The target was the MSP domain of uncharacterized protein D2007.2 from Caenorhabditis elegans.

Target sequence: GVTVIPRVARFSIEGGLSTHTLMNHSDNRIAVKITCSDNNMYRVTPVYATVEPGQSLPLHIARITSDLIKRDRLCVNILEADGNKEAREIFKKNANTRAPASINMALEA

Starting antibody Fv, with heavy (HC) and light (LC) chains each numbered sequentially: VH: QITLKESGPTLVKPTQTLTLTCTFSGFSSKPSAYIISWIRQPPGKALEWLASIFSTDQKHYNPSLKSRLTVTKDTSKNQVVLTMTNMDPVDTATYYCARVTNRGFDYWGQGTLVTVSS VL: DIQMTQSPSSLSTSVGDRVTITCRASQDIYDFLAWYQQKPGKAPKLLIYDASNLQSGVASRFSGSGSGTDFTFTISSLQPEDVATYFCQQNVGFTLTFGQGTKLEIK

Predicted structure:
Amino acid sequence: GVTVIPRVARFSIEGGLSTHTLMNHSDNRIAVKITCSDNNMYRVTPVYATVEPGQSLPLHIARITSDLIKRDRLCVNILEADGNKEAREIFKKNANTRAPASINMALEA
Amino acid sequence: QITLKESGPTLVKPTQTLTLTCTFSGFSSKPSAYIISWIRQPPGKALEWLASIFSTDQKHYNPSLKSRLTVTKDTSKNQVVLTMTNMDPVDTATYYCARVTNRGFDYWGQGTLVTVSS
Amino acid sequence: DIQMTQSPSSLSTSVGDRVTITCRASQDIYDFLAWYQQKPGKAPKLLIYDASNLQSGVASRFSGSGSGTDFTFTISSLQPEDVATYFCQQNVGFTLTFGQGTKLEIK
């Protein structure tokens, strides 16, 4: 499987950076796409990635300065990766044919 | 076939340092990506999380015990080591190592009872 | 530090009865909560993850619900092999905490 820790990112109204670890502890190469409920408030790095079996990927989430307090979510979408294709291509090719596995993350200010 | 096993002394005198080793195998990838935690349970009492270590060497400790705990790893040996200083009879417990995922602790060792007495 | 409080601390009931155990978090943990079964002398066994999802190989009479701070674990029809202590556990962030446990017995 795949694990993301922590699954909650907390911010002040002054914004900032939250760092999370994605671990691929499956036997398969995976493609990852990260989607966010508010792409104007938050920036996620990377948005697309591939992760080899046994490897880890740092996820960085940045929030802008804003006094708007609300809850948001990230979804970490996961597909098995074919060959050496890039993650964006894998997700584009499979948009209507394979439902990805997902890990939900909470964003809180 | 994922397995974890705790090893180390079963009897420790007060003030001594306890060192326990968790040996694990059967994780699905190499090099292993893992998060291993140590949890203890005094006889008849609740579970208490002690520490976690990531294969990336990131470490986290129970704040109430942090000054007494050290966790280290040797990934080439599939081992994680817990050190707990200044043992006291109240630290008598079964000590477990367990694997962490987003589901929680999905695989546990059998546990090892450590008795602290003179 | 997130405190987890279970209720009741013990429960004695009959085979076939519906069993309900509650767990309350001191702050919002979303649905990041697990339930475990522990029999005497054994390590805990994961039953439910993310508040309501049944772990593979676990009997369908076990279920969970809730989000935020209030969570419920249910055994729809108690069986003799369900005699155990049950624990909730929050999985938010890096610091992990368990409920104090509920000892379930058959009268």

Every structure and every statement about binding here came from prediction, not from measurement.

## LC D50A

The replacement D50A in LC CDR-L2 made predicted binding far weaker than that of the starting design. LC Asp50 had formed a salt bridge with target Arg7, which alanine could not supply. The variant could not be placed reliably on the target, so its contacts were unknown, but the result suggested that this charge pair was an important anchor. The starting sequence remained the working design.

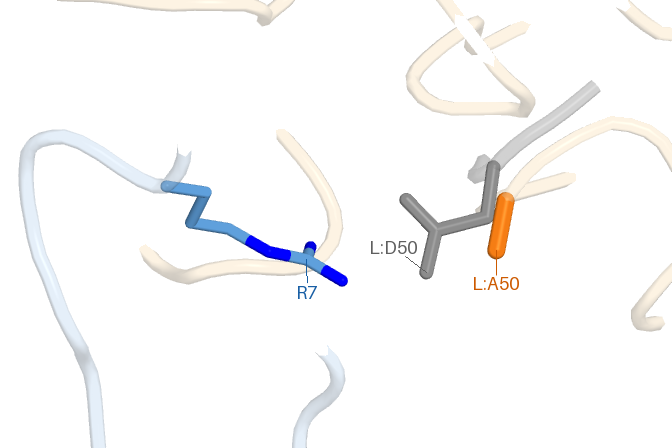
LC D50A beside target Arg7, with the old side chain in gray, the new one in orange and the target in blue. Each close-up shows one of several predicted models, with close polar atoms joined by dashes; the text counts only contacts that most of the models share.

## HC P31S

With P31S in HC CDR-H1, computed binding went down. HC Pro31 had only grazed target Gly54 and Gln55, whereas serine hydrogen-bonded to the backbone of target Asn24 and Gly54 and rested against Pro53. Its loop neighbors gained hydrogen bonds to target Asp27, but HC Ile35 lost contact with target Ile5. The added polar contacts may not have repaid the loss of that packing and of proline's rigidity.

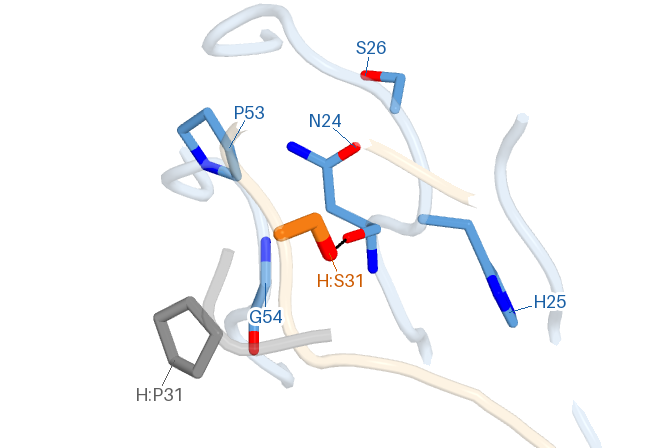
HC P31S near target Asn24, Pro53 and Gly54, with the old binder laid onto the new pose.

## HC S29Y

The calculation disfavored S29Y in the same HC loop. HC Ser29 had lain loosely beside target residues 24–27, Pro53 and Gly54. Tyrosine pressed against target Asp27 and Pro53 and hydrogen-bonded to the Asp27 backbone. Across the interface, however, LC Tyr30 and LC Val92 both lost their packing against target Val8. The larger residue possibly shifted the antibody at the expense of the LC contacts.

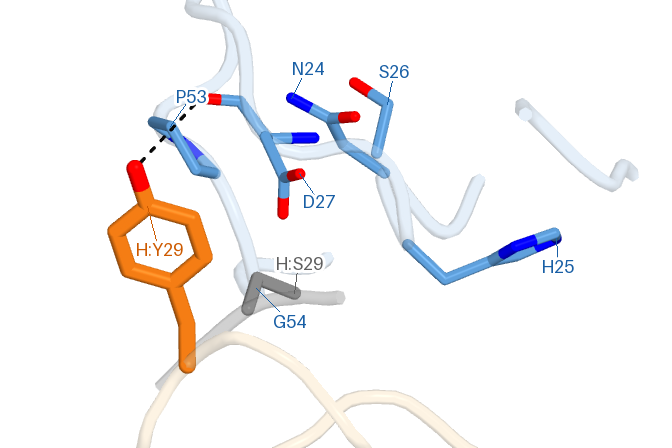
HC S29Y among target residues including Asp27 and Pro53.

## LC V92A

Predicted affinity rose with V92A in LC CDR-L3, and this variant became the working design. LC Val92 had leaned on target Val8, whereas alanine made backbone-to-backbone hydrogen bonds with target Arg7 and Val8. HC Asn102 also reached target Ile103 and the Val2 backbone, and the LC Asp28 backbone bonded to target Arg10. The smaller side chain probably let the main chains approach closely enough to pair.

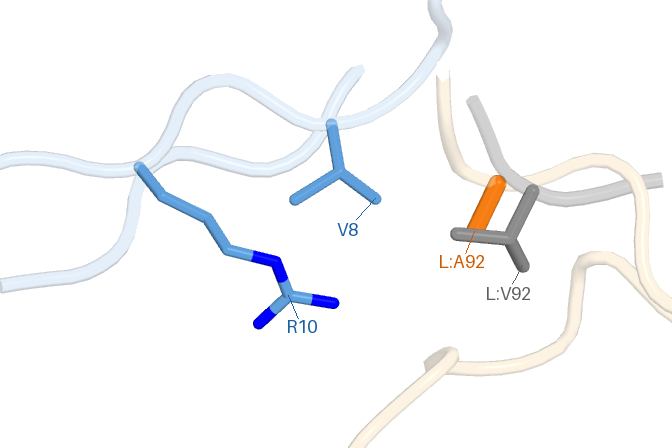
LC V92A beside target Val8 and Arg10.

## HC I35L

The HC I35L variant was less likely to bind, by the model. In CDR-H1, HC Ile35 had touched both Ile5 and Met23 of the target, and leucine kept only Ile5. HC Asn102 also lost target Ile103, although it gained a hydrogen bond to Arg7. Since the two side chains are alike in size and hydrophobicity, isoleucine's branching probably fitted this patch better.

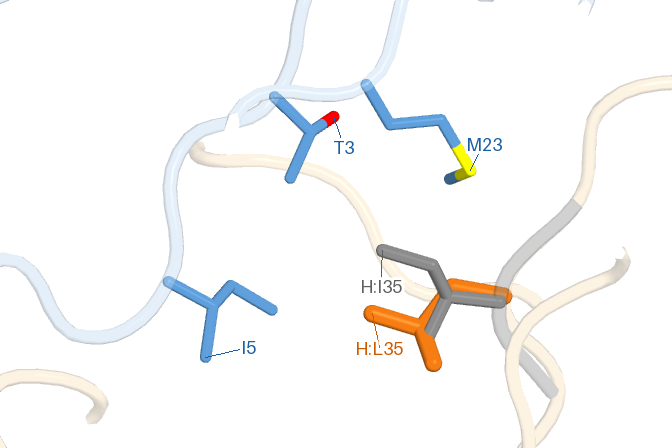
HC I35L with target Thr3, Ile5 and Met23.

## LC A92L

Computed binding dropped sharply with LC A92L. Leucine contacted target Val8 but gave up alanine's main-chain hydrogen bonds with Arg7 and Val8. HC Phe54 and HC Gln58 also lost their hold on target Thr21. The extra bulk seemed to prop the loop away from the target, a cost that hydrophobic contact did not cover.

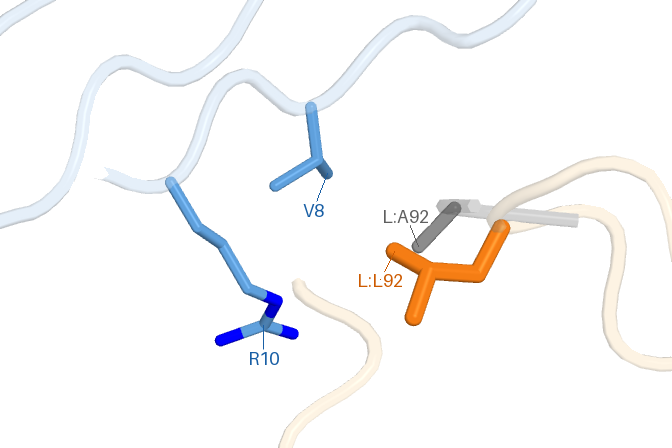
LC A92L next to target Val8 and Arg10.

## LC D28E

Predicted affinity was about the same after D28E in LC CDR-L1. Glutamate preserved the salt bridge with target Arg71 and the backbone hydrogen bond to target Arg10. It also lay against Arg71 and avoided aspartate's close approach to the like charge of target Glu108, while HC Asn102 lost packing against target Arg7. Either acid appeared adequate, and the working design kept aspartate.

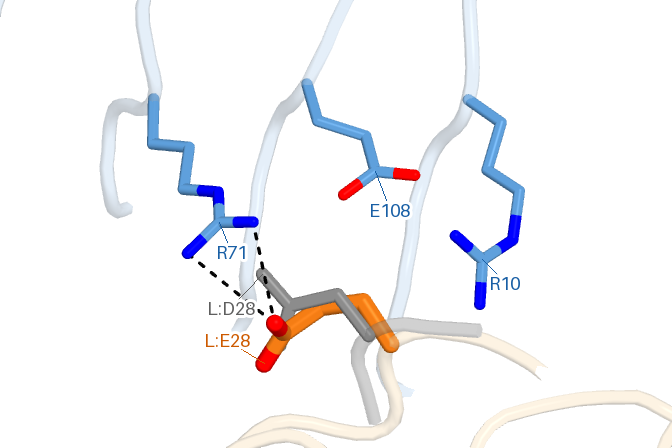
LC D28E with target Arg10, Arg71 and Glu108.

## HC Q58E

The calculation was indifferent to Q58E in HC CDR-H2. Glutamine and glutamate each hydrogen-bonded to target Thr21, whose hydroxyl can donate to an amide or a carboxylate. The new charge found no salt-bridge partner, and an added contact between HC Thr56 and target Met23 brought no evident benefit. Glutamine stayed.

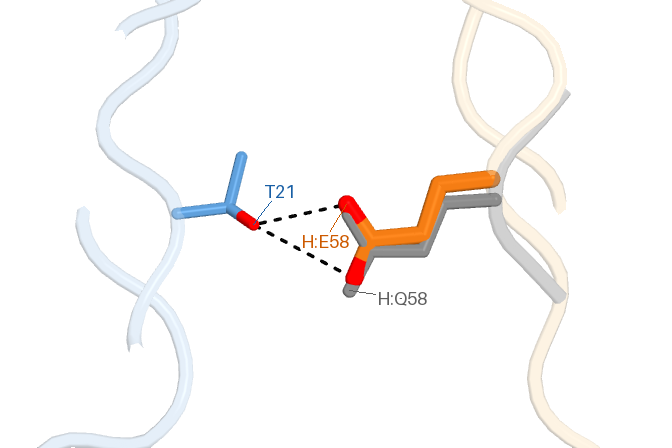
HC Q58E beside target Thr21.

## HC R103P

R103P in HC CDR-H3 left computed binding essentially level and was not carried forward. HC Arg103 had made no lasting target contact, and proline only brushed target Arg7. The adjacent HC Asn102 lost contacts with target Val2 and Thr3, while HC Ala33 and Ile35 gained contacts with target His25. These shifts may have offset each other.

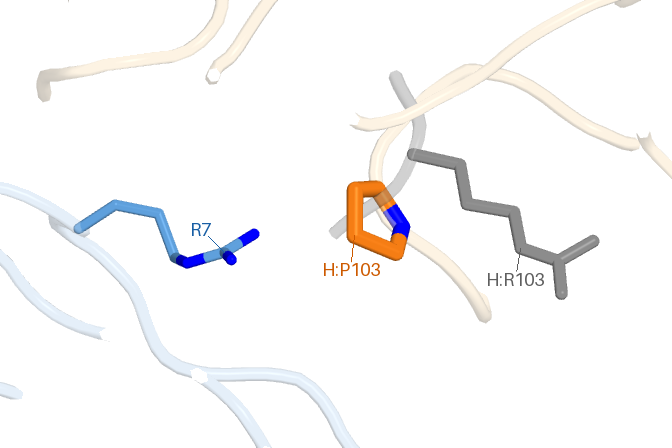
HC R103P near target Arg7.

## LC G93D

Predicted binding was slightly stronger with G93D in LC CDR-L3, and the replacement entered the working design. LC Gly93 had scarcely reached target Pro6, whereas aspartate formed a salt bridge with target Arg10, with no other contact changing. The new charge pair was the likely source of the gain, perhaps a small one because charged groups must shed water to meet.

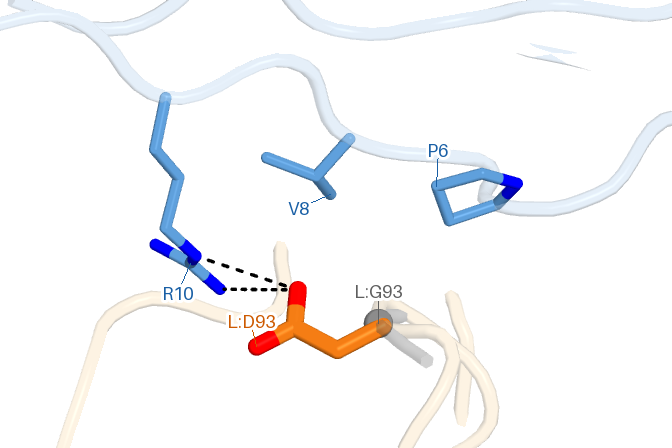
LC G93D with target Pro6, Val8 and Arg10.

## LC D31E

Computed binding went up with D31E in LC CDR-L1, and this variant became the working design. LC Asp31 had lacked a stable partner, but glutamate formed a salt bridge with target Arg73. The charge was unchanged, so the extra methylene probably supplied the necessary reach. The gain came despite the loss of a hydrogen bond between the HC Lys30 backbone and target Asp27.

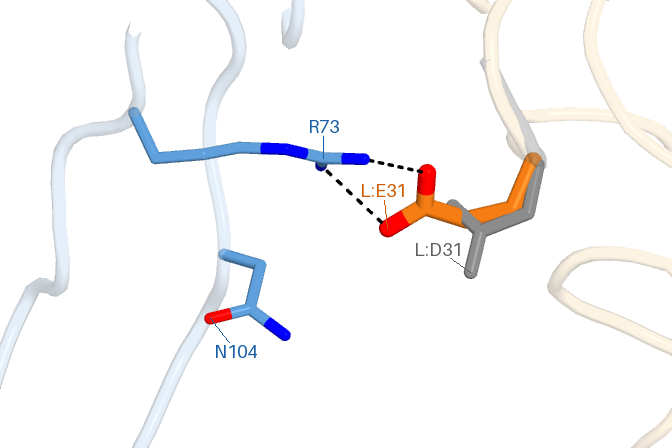
LC D31E beside target Arg73 and Asn104.

## HC S32G

Predicted affinity hardly moved with S32G in HC CDR-H1. Serine had no persistent target contact, and glycine merely skimmed target Gly54. HC Lys30 and Ile35 gained packing against target Pro53 and His25, respectively. HC Asn102 gained a hydrogen bond to target Thr3 but lost contacts with Val2, Val4 and Ile103. The exchange appeared roughly even, and serine was retained.

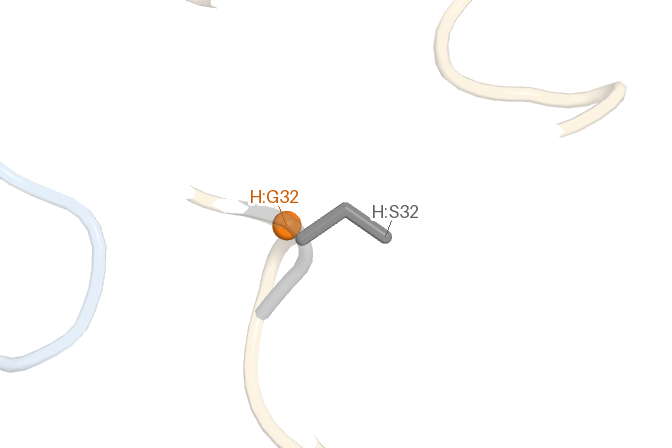
HC S32G, with no target residue close enough to be drawn.

## LC L96F

L96F in LC CDR-L3 weakened predicted binding. LC Leu96 had not engaged the target consistently, while phenylalanine reached target Ile5. However, the salt bridge between LC Asp93 and target Arg10 disappeared. Accommodating the ring may have displaced the loop, trading a useful charge pair for a less valuable nonpolar contact.

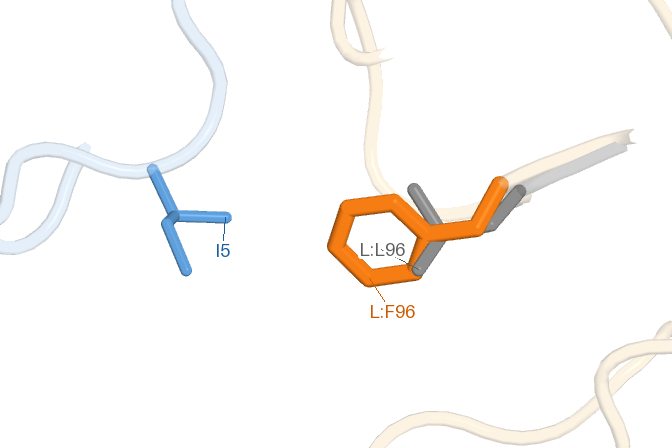
LC L96F next to target Ile5.

## LC A92F

The calculation strongly disfavored LC A92F. Phenylalanine lay against target Val8 and Arg10, but alanine's backbone pairing with target Arg7 and Val8 was gone. As with leucine, HC Phe54 and Gln58 lost target Thr21, and HC Asn102 lost its bond to the target Val2 backbone. The repeated pattern suggested that bulk here disturbed the seating of both antibody chains.

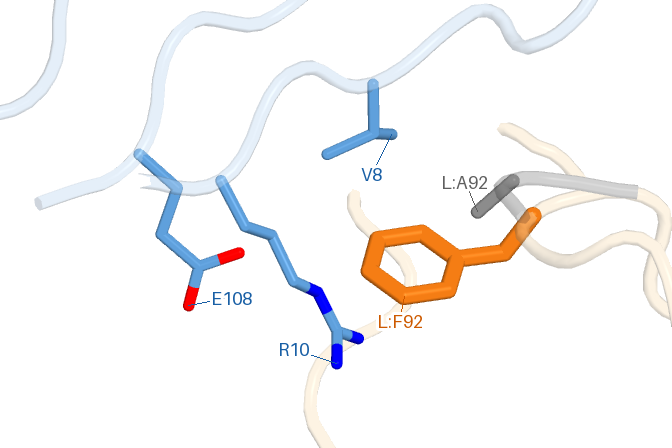
LC A92F with target Val8, Arg10 and Glu108.

## LC A92V

Predicted affinity fell when LC A92V restored the starting residue. Valine still touched target Val8 and kept the main-chain bond to Arg7, but lost the one to Val8. LC Asp28 also lost its backbone bond to target Arg10, and LC Tyr30 its packing against target Arg71. The penalty was milder than for leucine or phenylalanine, consistent with a tight limit on size. Alanine remained in the working design.

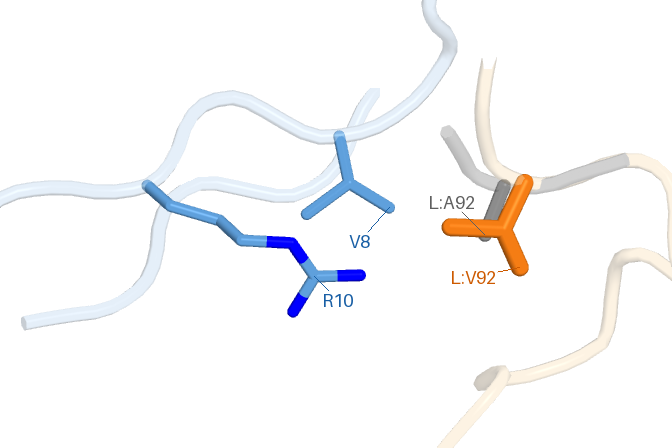
LC A92V near target Val8 and Arg10.

## LC I29E

The LC I29E variant was about as likely to bind as the working design, by the model, and was not adopted. In CDR-L1, LC Ile29 had made only glancing contact with target Arg10, whereas glutamate formed a salt bridge with it. That arginine was already paired with LC Asp93, so another acid may have had little to add.

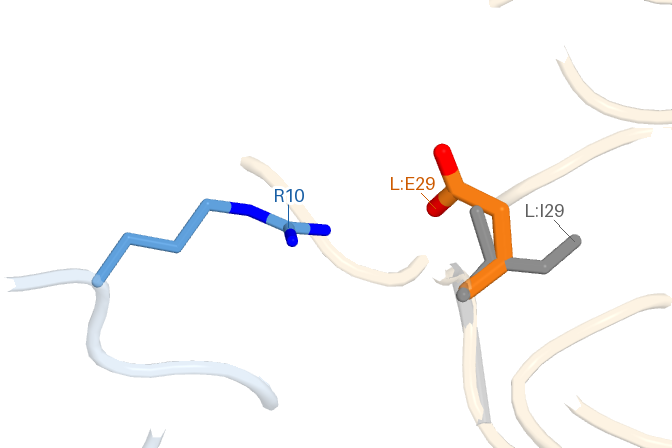
LC I29E beside target Arg10.

## HC K30Y

Computed binding held steady with K30Y in HC CDR-H1. Lysine and tyrosine both sat at the fringe of target Asp27, and no other contact changed. Neither side chain appeared to contribute much, and lysine was kept.

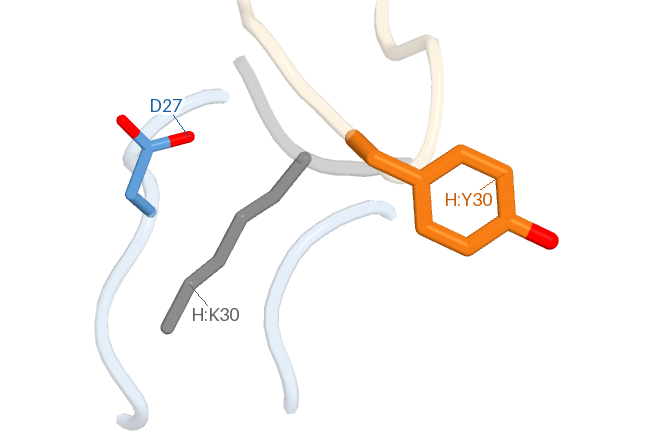
HC K30Y near target Asp27.

## HC K30R

HC K30R left predicted affinity about unchanged. Where lysine had only grazed target Asp27, arginine bonded to it through its own backbone. It also rested against target Pro53 and hydrogen-bonded to that residue's backbone. The contacts did not explain why these additions brought no gain, and the replacement was not carried forward.

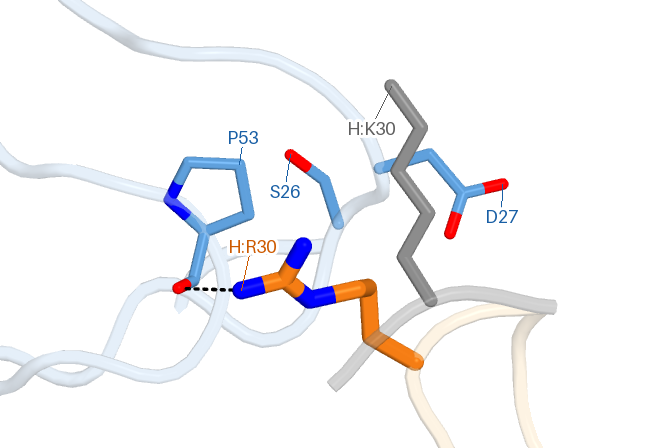
HC K30R with target Ser26, Asp27 and Pro53.

## The resulting design

The best design overall combined LC V92A, G93D and D31E, and its predicted binding was far stronger than that of the start.

Its sequence: VH: QITLKESGPTLVKPTQTLTLTCTFSGFSSKPSAYIISWIRQPPGKALEWLASIFSTDQKHYNPSLKSRLTVTKDTSKNQVVLTMTNMDPVDTATYYCARVTNRGFDYWGQGTLVTVSS VL: DIQMTQSPSSLSTSVGDRVTITCRASQDIYEFLAWYQQKPGKAPKLLIYDASNLQSGVASRFSGSGSGTDFTFTISSLQPEDVATYFCQQNADFTLTFGQGTKLEIK

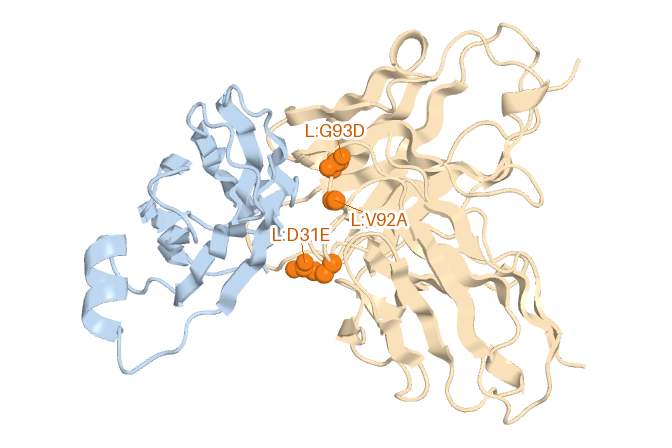
The whole final complex, with the target in pale blue, the binder in pale orange and the side chains of LC Glu31, Ala92 and Asp93 as orange spheres.

## What the target wanted from a binder

The predictions favored acidic side chains facing the target's arginines: LC Asp50 for Arg7, LC Asp93 for Arg10, the longer LC Glu31 for Arg73, and either acid at LC position 28 for Arg71. They also favored a small residue at LC position 92, where alanine allowed backbone pairing with target Arg7 and Val8.

Nonpolar contacts accompanied these polar ones. HC Ile35, preferred over leucine, met target Thr3 and Met23. LC Tyr30 and Phe32 covered target Val8, while LC Phe94 and HC Phe54 covered target Ile5, and HC Asn102 hydrogen-bonded to the target backbone at Val2 and Val4. These aromatic residues and the asparagine were never replaced, so their importance was inferred from the modelled contacts alone.

The calculation disfavored removing the acid at LC position 50, enlarging LC positions 92 or 96, putting tyrosine at HC position 29, and exchanging HC Pro31 for serine. Extra contacts around target Asp27 and Pro53 brought no predicted benefit, nor did a further acid for Arg10. The predictions instead favored a close backbone fit at target Arg7 and Val8, with an acid within reach of each interface arginine.